# Mutating an antibody Fv against a Vagococcus fluvialis SDR family oxidoreductase

The target surface covered by the binder consisted of a largely hydrophobic strand, the glycine-rich loop after it, and flanking helices that mixed nonpolar residues with lysines. It belonged to an SDR family oxidoreductase from Vagococcus fluvialis, possibly to one domain of it. Nothing here was measured: every structure and outcome is a computed prediction.

Target sequence: MNVLIIGSTGFIGKEVVKQLADKDINLPLLVRNKEKAKHLQKFNKSKIQLITGDLTLPNLGLSFKDKEIALSCNSIIHCGGPMDITLTKEDAKTAFLNGAKHVADLAKVIHKKME

Starting Fv: VH: QVQLPESGPRLVKPSETLSLTCSVSGESINSIIFSWTWIRQHPGKGLEWIGNILYSGTTYYSPSLKTRLTISIDTSKNQFYLRLNSATAADTAVYYCARLGVRGGFQILIIGIKDVWGQGTTVTVSS VL: DIVMTQSPLSLPVTPGEPASISCRSSQSVAKIALLSLLDWYLQKPGQSPQLLIYLASLRASGVPDRFSGSGSGTYFTLKISRVEAEDVGVYYCMQSSGGLYTFGQGTKVEIK

In silico complex, binder last:
Amino acid sequence: MNVLIIGSTGFIGKEVVKQLADKDINLPLLVRNKEKAKHLQKFNKSKIQLITGDLTLPNLGLSFKDKEIALSCNSIIHCGGPMDITLTKEDAKTAFLNGAKHVADLAKVIHKKME
Amino acid sequence: QVQLPESGPRLVKPSETLSLTCSVSGESINSIIFSWTWIRQHPGKGLEWIGNILYSGTTYYSPSLKTRLTISIDTSKNQFYLRLNSATAADTAVYYCARLGVRGGFQILIIGIKDVWGQGTTVTVSS
Amino acid sequence: DIVMTQSPLSLPVTPGEPASISCRSSQSVAKIALLSLLDWYLQKPGQSPQLLIYLASLRASGVPDRFSGSGSGTYFTLKISRVEAEDVGVYYCMQSSGGLYTFGQGTKVEIK
């Protein structure tokens, strides 16, 4: 069972990763920066895989290799929300709305592929 | 395989407390991504949501039942419970427990997670 | 409380024909990540309810592609492109805005 986690460095996302890490589940984590997210692998280094992406981009900005990993997932958990201080409320809202669309687009591709 | 059998007395007298147990097998009840739910169905009628409990003990109750309703969780026994005080004949129903993906929670979107329902248990409230 | 109103309440169908069920809410159904917190369930005779569609438009695992959901705000639709005999039962919409759940009253689908 492969579960894609988005927003894993946020408050809720860290708890989700922690709780799922002791299950028999592969956990690809979508992160902006692998180095800043390395600490999450301590919960289960053999099951947690970091893939680099950007929630604000189409296809989540994934490389061809990382997109293959994401498309192999059976489930997506998006723990979205503002975790950092943004310059404006309007910019933070736009980024969240665009990210939600890109996650939904990926979910539709995964859902169609599982049929 | 995850299973959620319901158990408890099938006959309850009016004014007494309706008490049910949901026993979770095949996985831990201690999960941030699920809500543990009670739903009932009156004879020949539709589904009615009773309430949810999260692994943390946080509860959400149907407004129509809230004043009589207690839902609790025991993670060490892998069980969650329904107590409905001051039972009346209107509480006669089939009672289901269910594991649902978290709904309406803080910015969590869950895709591809299956809901699991118990088989249901009939509770009759009568003299 | 959000009230969910289904239409029709009874839907006699002929196998092979399309079917459509609507669900209206008294208030806008909340969204998470632009997906409405609106699910569709089927309760087949003598069985527990089963999830068909979640987040308004996503099919649950194992649900045939003849089932589809759409809608947002206060109006939602479940469609069956070609009804089969095994699709009989009672269909429910359910909203979960704010952690408070409400079912519609149900639509009984039966072979005419």

Numbering is sequential along each chain and follows no antibody scheme. Each variant was made from, and compared with, the best design so far, called the template.

## 1. VH Ser31 to Met and VL Leu58 to Phe

VH Ser31 lay in CDR-H1 and VL Leu58 in CDR-L2. Neither had assignable contacts, since the starting Fv could not be placed reliably on the target.

The calculation favored this variant, and it became the template. VH Met31 rested against target Lys23, and VL Phe58 against target Ala107, Lys108 and His111. The larger nonpolar side chains probably helped anchor the loops, although their contributions could not be separated.

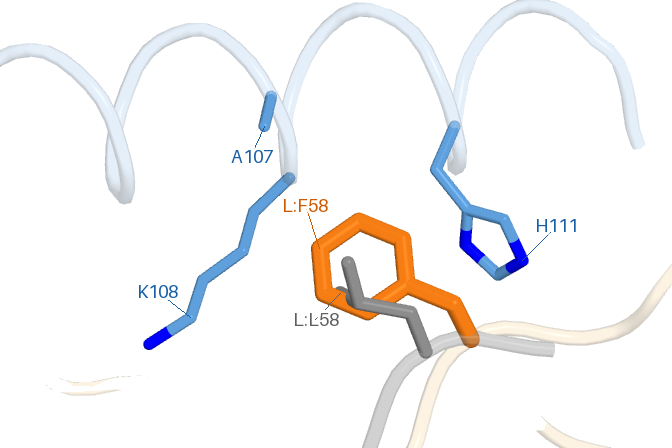
VL Leu58 to Phe beside target Ala107, Lys108 and His111, with the old side chain gray, the new one orange and target residues blue. Only one of the repeated predictions is pictured each time, with dashes for its possible hydrogen bonds; the discussion ignores those that don't recur across predictions.

## 2. VH Tyr55 to Phe and VH Ile111 to Leu

VH Tyr55, in CDR-H2, grazed target Glu15 and Gln19. VH Ile111, in CDR-H3, hydrogen bonded backbone to backbone with target Ile76 and packed against it and Ala107.

The pair underperformed badly in silico, leaving no dependable pose. Beta-branched residues suit strands, so Leu may have supported the backbone pairing less well, but the missing Tyr hydroxyl could also have mattered.

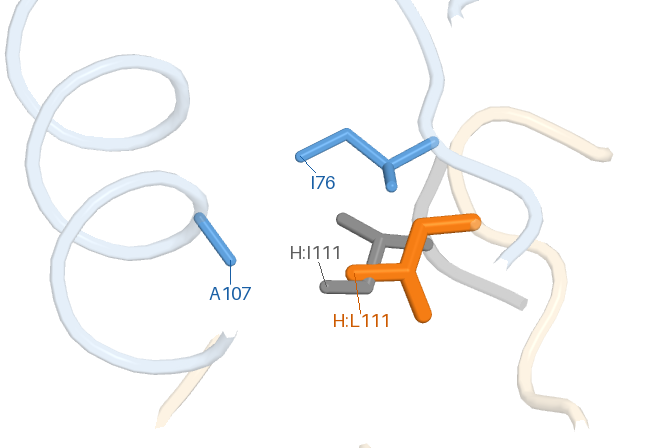
VH Ile111 to Leu, laid onto the template's pose, with target Ile76 and Ala107.

## 3. VH Tyr55 to Leu and VH Ile108 to Val

Here the light contact of VH Tyr55 with target Glu15 and Gln19 was altered along with VH Ile108, a CDR-H3 residue lying against target Ile12.

This combination was strongly disfavored by the calculation, and its placement was uncertain. Val may have been too short to reach the hydrophobic surface. However, both this variant and the previous one lacked VH Tyr55, so that loss was also a possible cause.

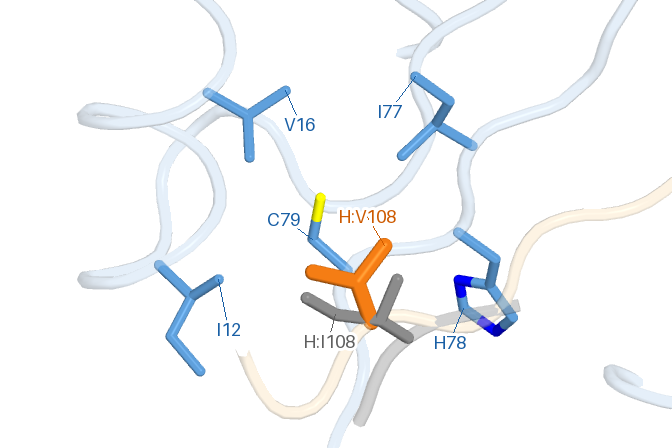
VH Ile108 to Val near target Ile12, Val16, Ile77 and Cys79.

## 4. VH Phe106 to Trp and VH Ile108 to Phe

Within CDR-H3, VH Phe106 had no persistent target contact, while VH Ile108 touched target Ile12.

The variant outperformed the template in silico, and both mutations were kept. VH Trp106 met target Gly81, and VH Phe108 spread across target Ile12, Val16, Ile77 and Cys79. Target Gln19 also gained a backbone hydrogen bond from VH Asn30 and packing from VH Met31. Fuller coverage of the nonpolar patch between helix and strand was a plausible reason, though neither mutation was tested alone.

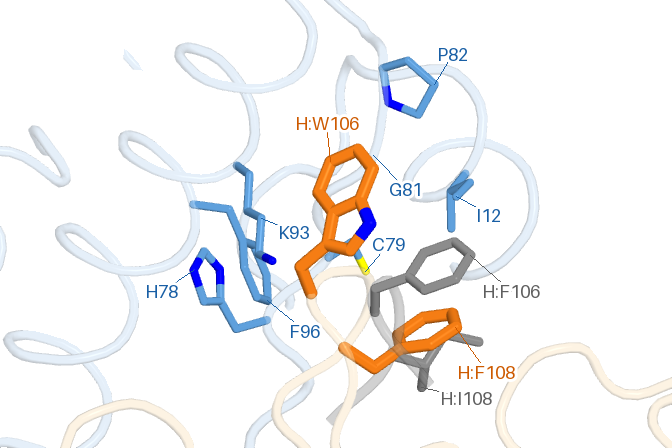
VH Ile108 to Phe and VH Phe106 to Trp with target Ile12, Cys79, Gly81, Lys93 and Phe96.

## 5. VL Phe58 to Asp

The ring of VL Phe58 lay on target Ala107, Lys108 and His111.

Asp was disfavored by the calculation. It only brushed target Lys108 and formed no salt bridge. VL Arg59 lost its backbone hydrogen bond to target His111 and its contact with Glu115, and VH Ile111 came off target Ile76, although VH Ile113 settled against target Ser75. This helix face seemed to want a broad nonpolar partner more than an opposite charge.

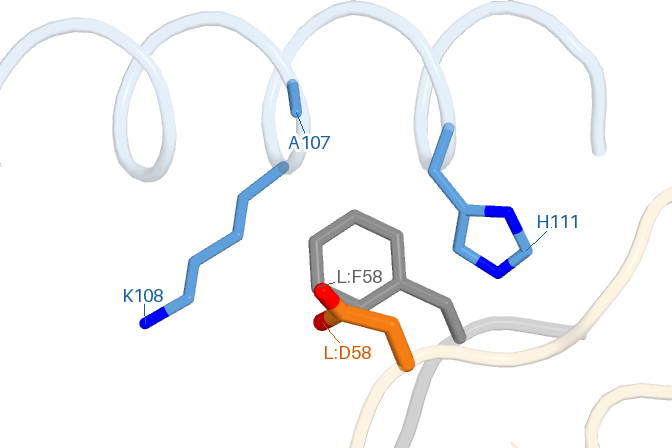
VL Phe58 to Asp beside target Ala107, Lys108 and His111.

## 6. VH Met31 to His and VH Ile32 to Gln

In CDR-H1, VH Met31 contacted target Gln19. VH Ile32 packed against target Glu15, Val16 and Gln19, with a backbone hydrogen bond to the last.

In silico the variant underperformed by a wide margin, and it adopted a different pose. VH His31 now lay against target Leu97 and hydrogen bonded to its backbone, while VH Gln32 skimmed target Ala100, Lys101 and Ala104. The polar pair apparently could not hold the original helix, and the new hydrogen bond did not compensate.

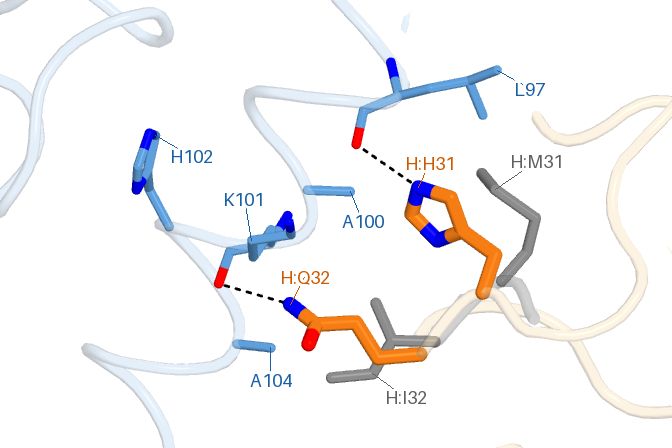
VH Met31 to His and VH Ile32 to Gln, with the old binder laid onto the new pose, near target Leu97, Ala100, Lys101 and Ala104.

## 7. VH Leu109 to Tyr

VH Leu109, in CDR-H3, paired its backbone with target His78 and fitted its side chain against His78, Ala100 and Val103.

The calculation heavily disfavored Tyr and found no convincing pose. The longer, rigid ring and its hydroxyl probably did not fit the space between strand and helix, which would also have strained the backbone pairing.

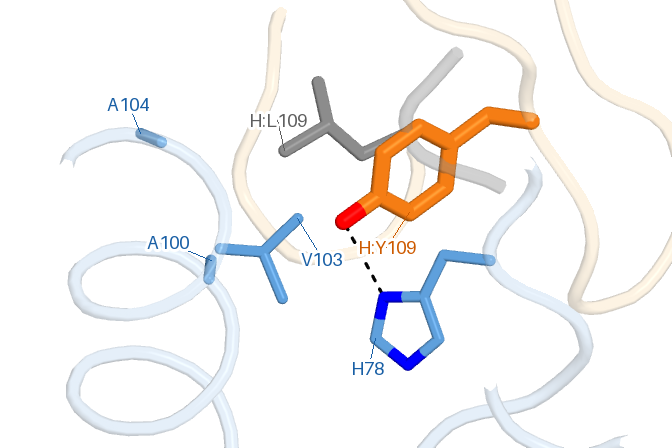
VH Leu109 to Tyr among target His78, Ala100, Val103 and Ala104.

## 8. VH Phe108 to Asp and VH Ile111 to Phe

VH Phe108 covered target Ile12, Val16, Ile77 and Cys79. VH Ile111 was backbone-paired with target Ile76 and packed against it and Ala107.

Together the mutations underperformed severely, and the Fv could no longer be positioned with confidence. Asp would have buried a charge in a hydrophobic patch, and Phe may have crowded the Ile site. Either could have sufficed.

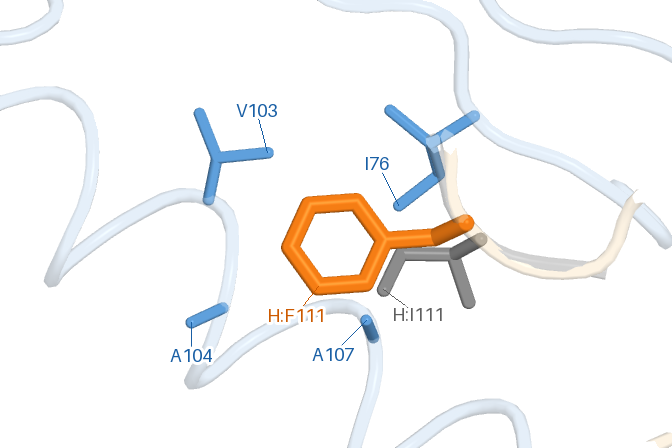
VH Ile111 to Phe with target Ile76, Val103, Ala104 and Ala107.

## 9. VH Ile33 to Leu and VH Ile113 to Thr

VH Ile33, in CDR-H1, sat against target Val16 and Ile77, whereas VH Ile113, in CDR-H3, made only glancing contact with target Ser75.

This variant was sharply disfavored by the calculation and had no trustworthy pose. Leu changed the branching at a hydrophobic contact, and Thr added polarity beside the strand, but the earlier contacts did not readily explain so large an effect.

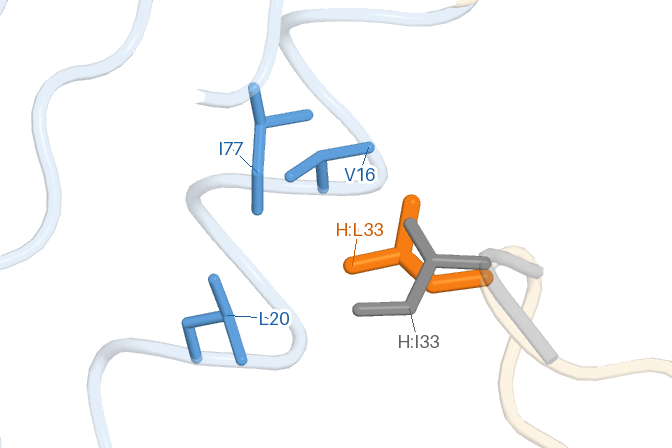
VH Ile33 to Leu near target Val16, Leu20 and Ile77.

## 10. VH Gln107 to Gly and VL Phe58 to Leu

VH Gln107, in CDR-H3, shared a backbone hydrogen bond with target Gly80. VL Phe58 covered target Ala107, Lys108 and His111.

The result greatly underperformed the template in silico. VH Gly107 lost the bond and only grazed target His78, Cys79 and Gly80, while VL Leu58 kept just a faint contact with target His111. VH Asn30 and Met31 let go of target Gln19, and VL Arg59 of target Glu115. A more flexible loop and the missing ring probably loosened separate parts of the interface.

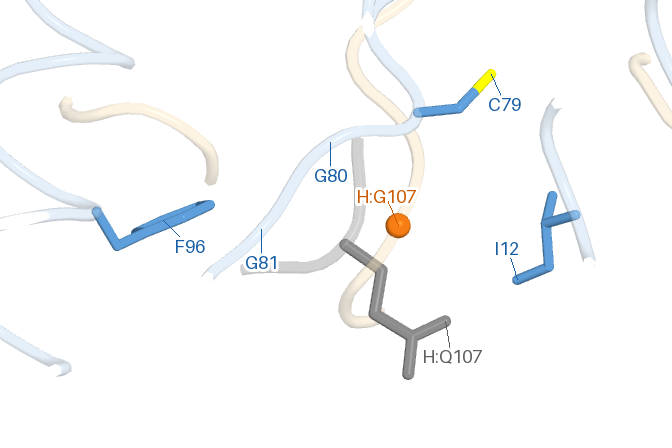
VH Gln107 to Gly beside target Cys79, Gly80 and Gly81.

## 11. VH Thr58 to Ser

VH Thr58, in CDR-H2, had no lasting contact with the target.

The calculation rated the variant about level with the template, which was retained. Ser also stayed clear of the target, so the lost methyl group presumably mattered little.

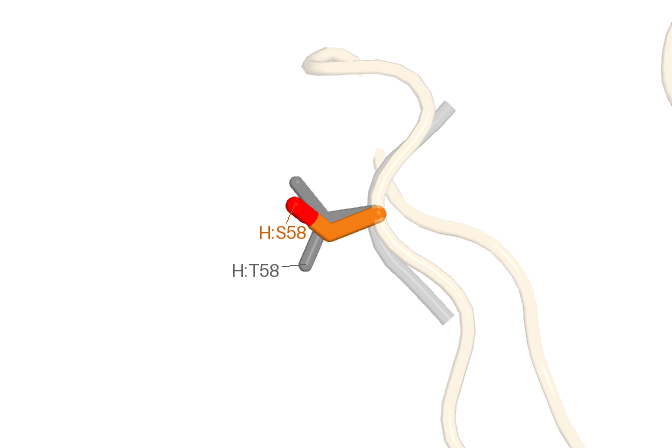
VH Thr58 to Ser, with no target residue close enough to be drawn.

## 12. VH Ile111 to Gln

This mutation addressed VH Ile111 alone, with its backbone bond to target Ile76 and its packing against Ile76 and Ala107.

Gln underperformed markedly in silico. The pose shifted, and VH Gln111 made a backbone hydrogen bond to target Ser75 instead. VH Gln107, Ile33 and Met31 lost their respective contacts with target Gly80, Ile77 and Gln19, while VL Ala33 and Leu34 reached target Val103 and Ala100. Taken with the Leu and Phe variants, this suggested that both the shape and the hydrophobicity of Ile kept the strand pairing aligned.

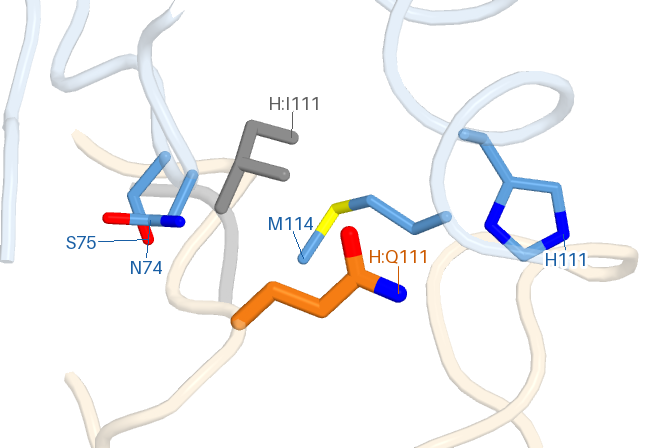
VH Ile111 to Gln, with the old binder laid onto the new pose, near target Asn74, Ser75 and His111.

## 13. VL Leu34 to Gly and VL Ser57 to Leu

VL Leu34, in CDR-L1, made no steady contact, and VL Ser57, in CDR-L2, lightly touched target His111.

The pair was favored by the calculation and carried forward. VL Gly34 remained off the target, and VL Leu57 just reached target Lys108 and His111. VH Ile110 gained packing on target Ile77, while VH Ile32 lost its packing on target Gln19. These small shifts did not clearly explain the gain.

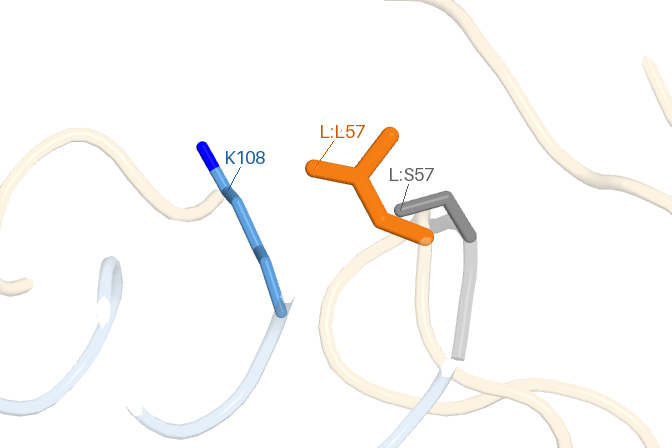
VL Ser57 to Leu beside target Lys108.

## 14. VH Gly101 to Asn

VH Gly101, near the start of CDR-H3, had no regular target contact.

With Asn, the Fv outperformed the template in silico and replaced it. The new residue did not engage the target either, but VH Ile32 regained its packing on target Gln19, and VH Ile113 took over from VH Ile110 against target Ile77. The effect was likely indirect, perhaps through restraining the long loop.

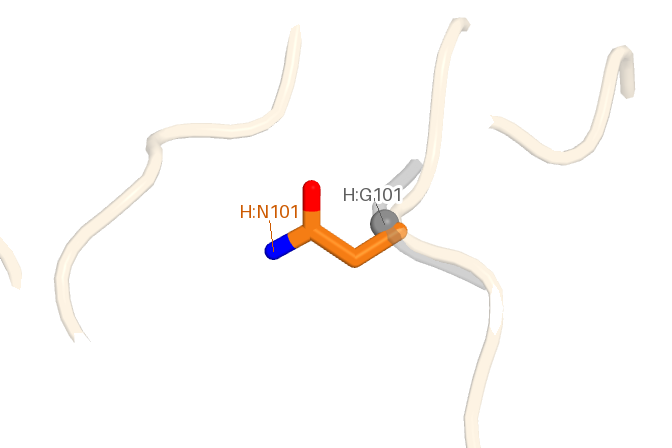
VH Gly101 to Asn, with no target residue near enough to be shown.

## 15. VH Trp106 to Phe and VH Ile110 to Val

By this stage VH Trp106 lay across target Lys89, Lys93, Phe96 and Leu97. VH Ile110, also in CDR-H3, only skirted target Ile76 and Ile77.

The calculation strongly disfavored the variant. VH Phe106 kept target Lys93 and Phe96 but lost Lys89 and Leu97, while VH Val110 packed against target Ile77. Reduced coverage of the helix was the likelier cause, though a cost from Val could not be excluded.

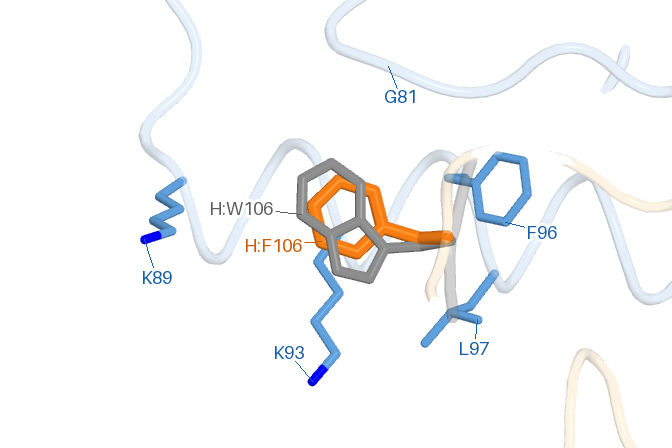
VH Trp106 to Phe with target Lys89, Lys93, Phe96 and Leu97.

## The final design

Variant 14 was the best overall. It far outperformed the starting Fv in silico, with a confidently predicted interface. It carried VH Ser31 to Met, Gly101 to Asn, Phe106 to Trp and Ile108 to Phe, plus VL Leu34 to Gly, Ser57 to Leu and Leu58 to Phe.

Final Fv: VH: QVQLPESGPRLVKPSETLSLTCSVSGESINMIIFSWTWIRQHPGKGLEWIGNILYSGTTYYSPSLKTRLTISIDTSKNQFYLRLNSATAADTAVYYCARLNVRGGWQFLIIGIKDVWGQGTTVTVSS VL: DIVMTQSPLSLPVTPGEPASISCRSSQSVAKIAGLSLLDWYLQKPGQSPQLLIYLALFRASGVPDRFSGSGSGTYFTLKISRVEAEDVGVYYCMQSSGGLYTFGQGTKVEIK

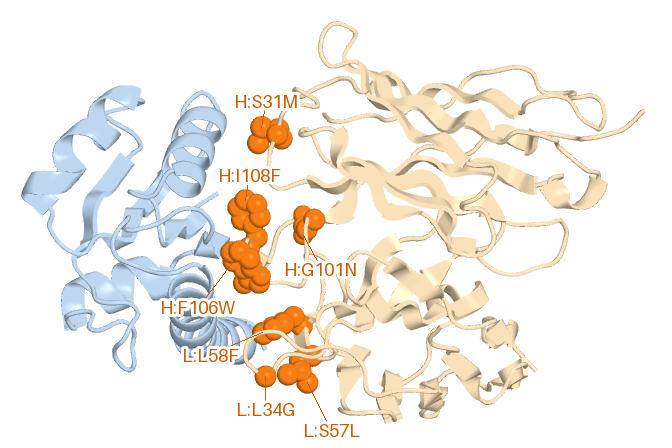
The final complex, with the target pale blue, the binder pale orange and side chains that differ from the start as orange spheres.

## What the predictions favored against this target

The predictions favored a CDR-H3 running along the target strand, with VH Gln107, Leu109 and Ile111 bonded backbone to backbone with target Gly80, His78 and Ile76. Aliphatic side chains suited VH 109 and 111, where the Leu and Ile were best left alone. Aromatics suited the broader patches: VH Phe108 on target Ile12, Val16, Ile77 and Cys79, and VH Trp106 on the helix around target Phe96.

On the flanks, they favored nonpolar residues at VH 31 to 33, against target Val16, Gln19, Leu20 and Ile77. They also favored a ring at VL 58, against target Ala107, Lys108 and His111, next to the salt bridge from VL Arg59 to target Glu115.

The clearest things to avoid were Tyr at VH 109, Gln at VH 111 and Asp at VL 58, each tested alone. Paired mutations also argued, less directly, against polar residues at VH 31 and 32, smaller or charged ones at VH 106 and 108, Gly at VH 107, and replacing VH Tyr55.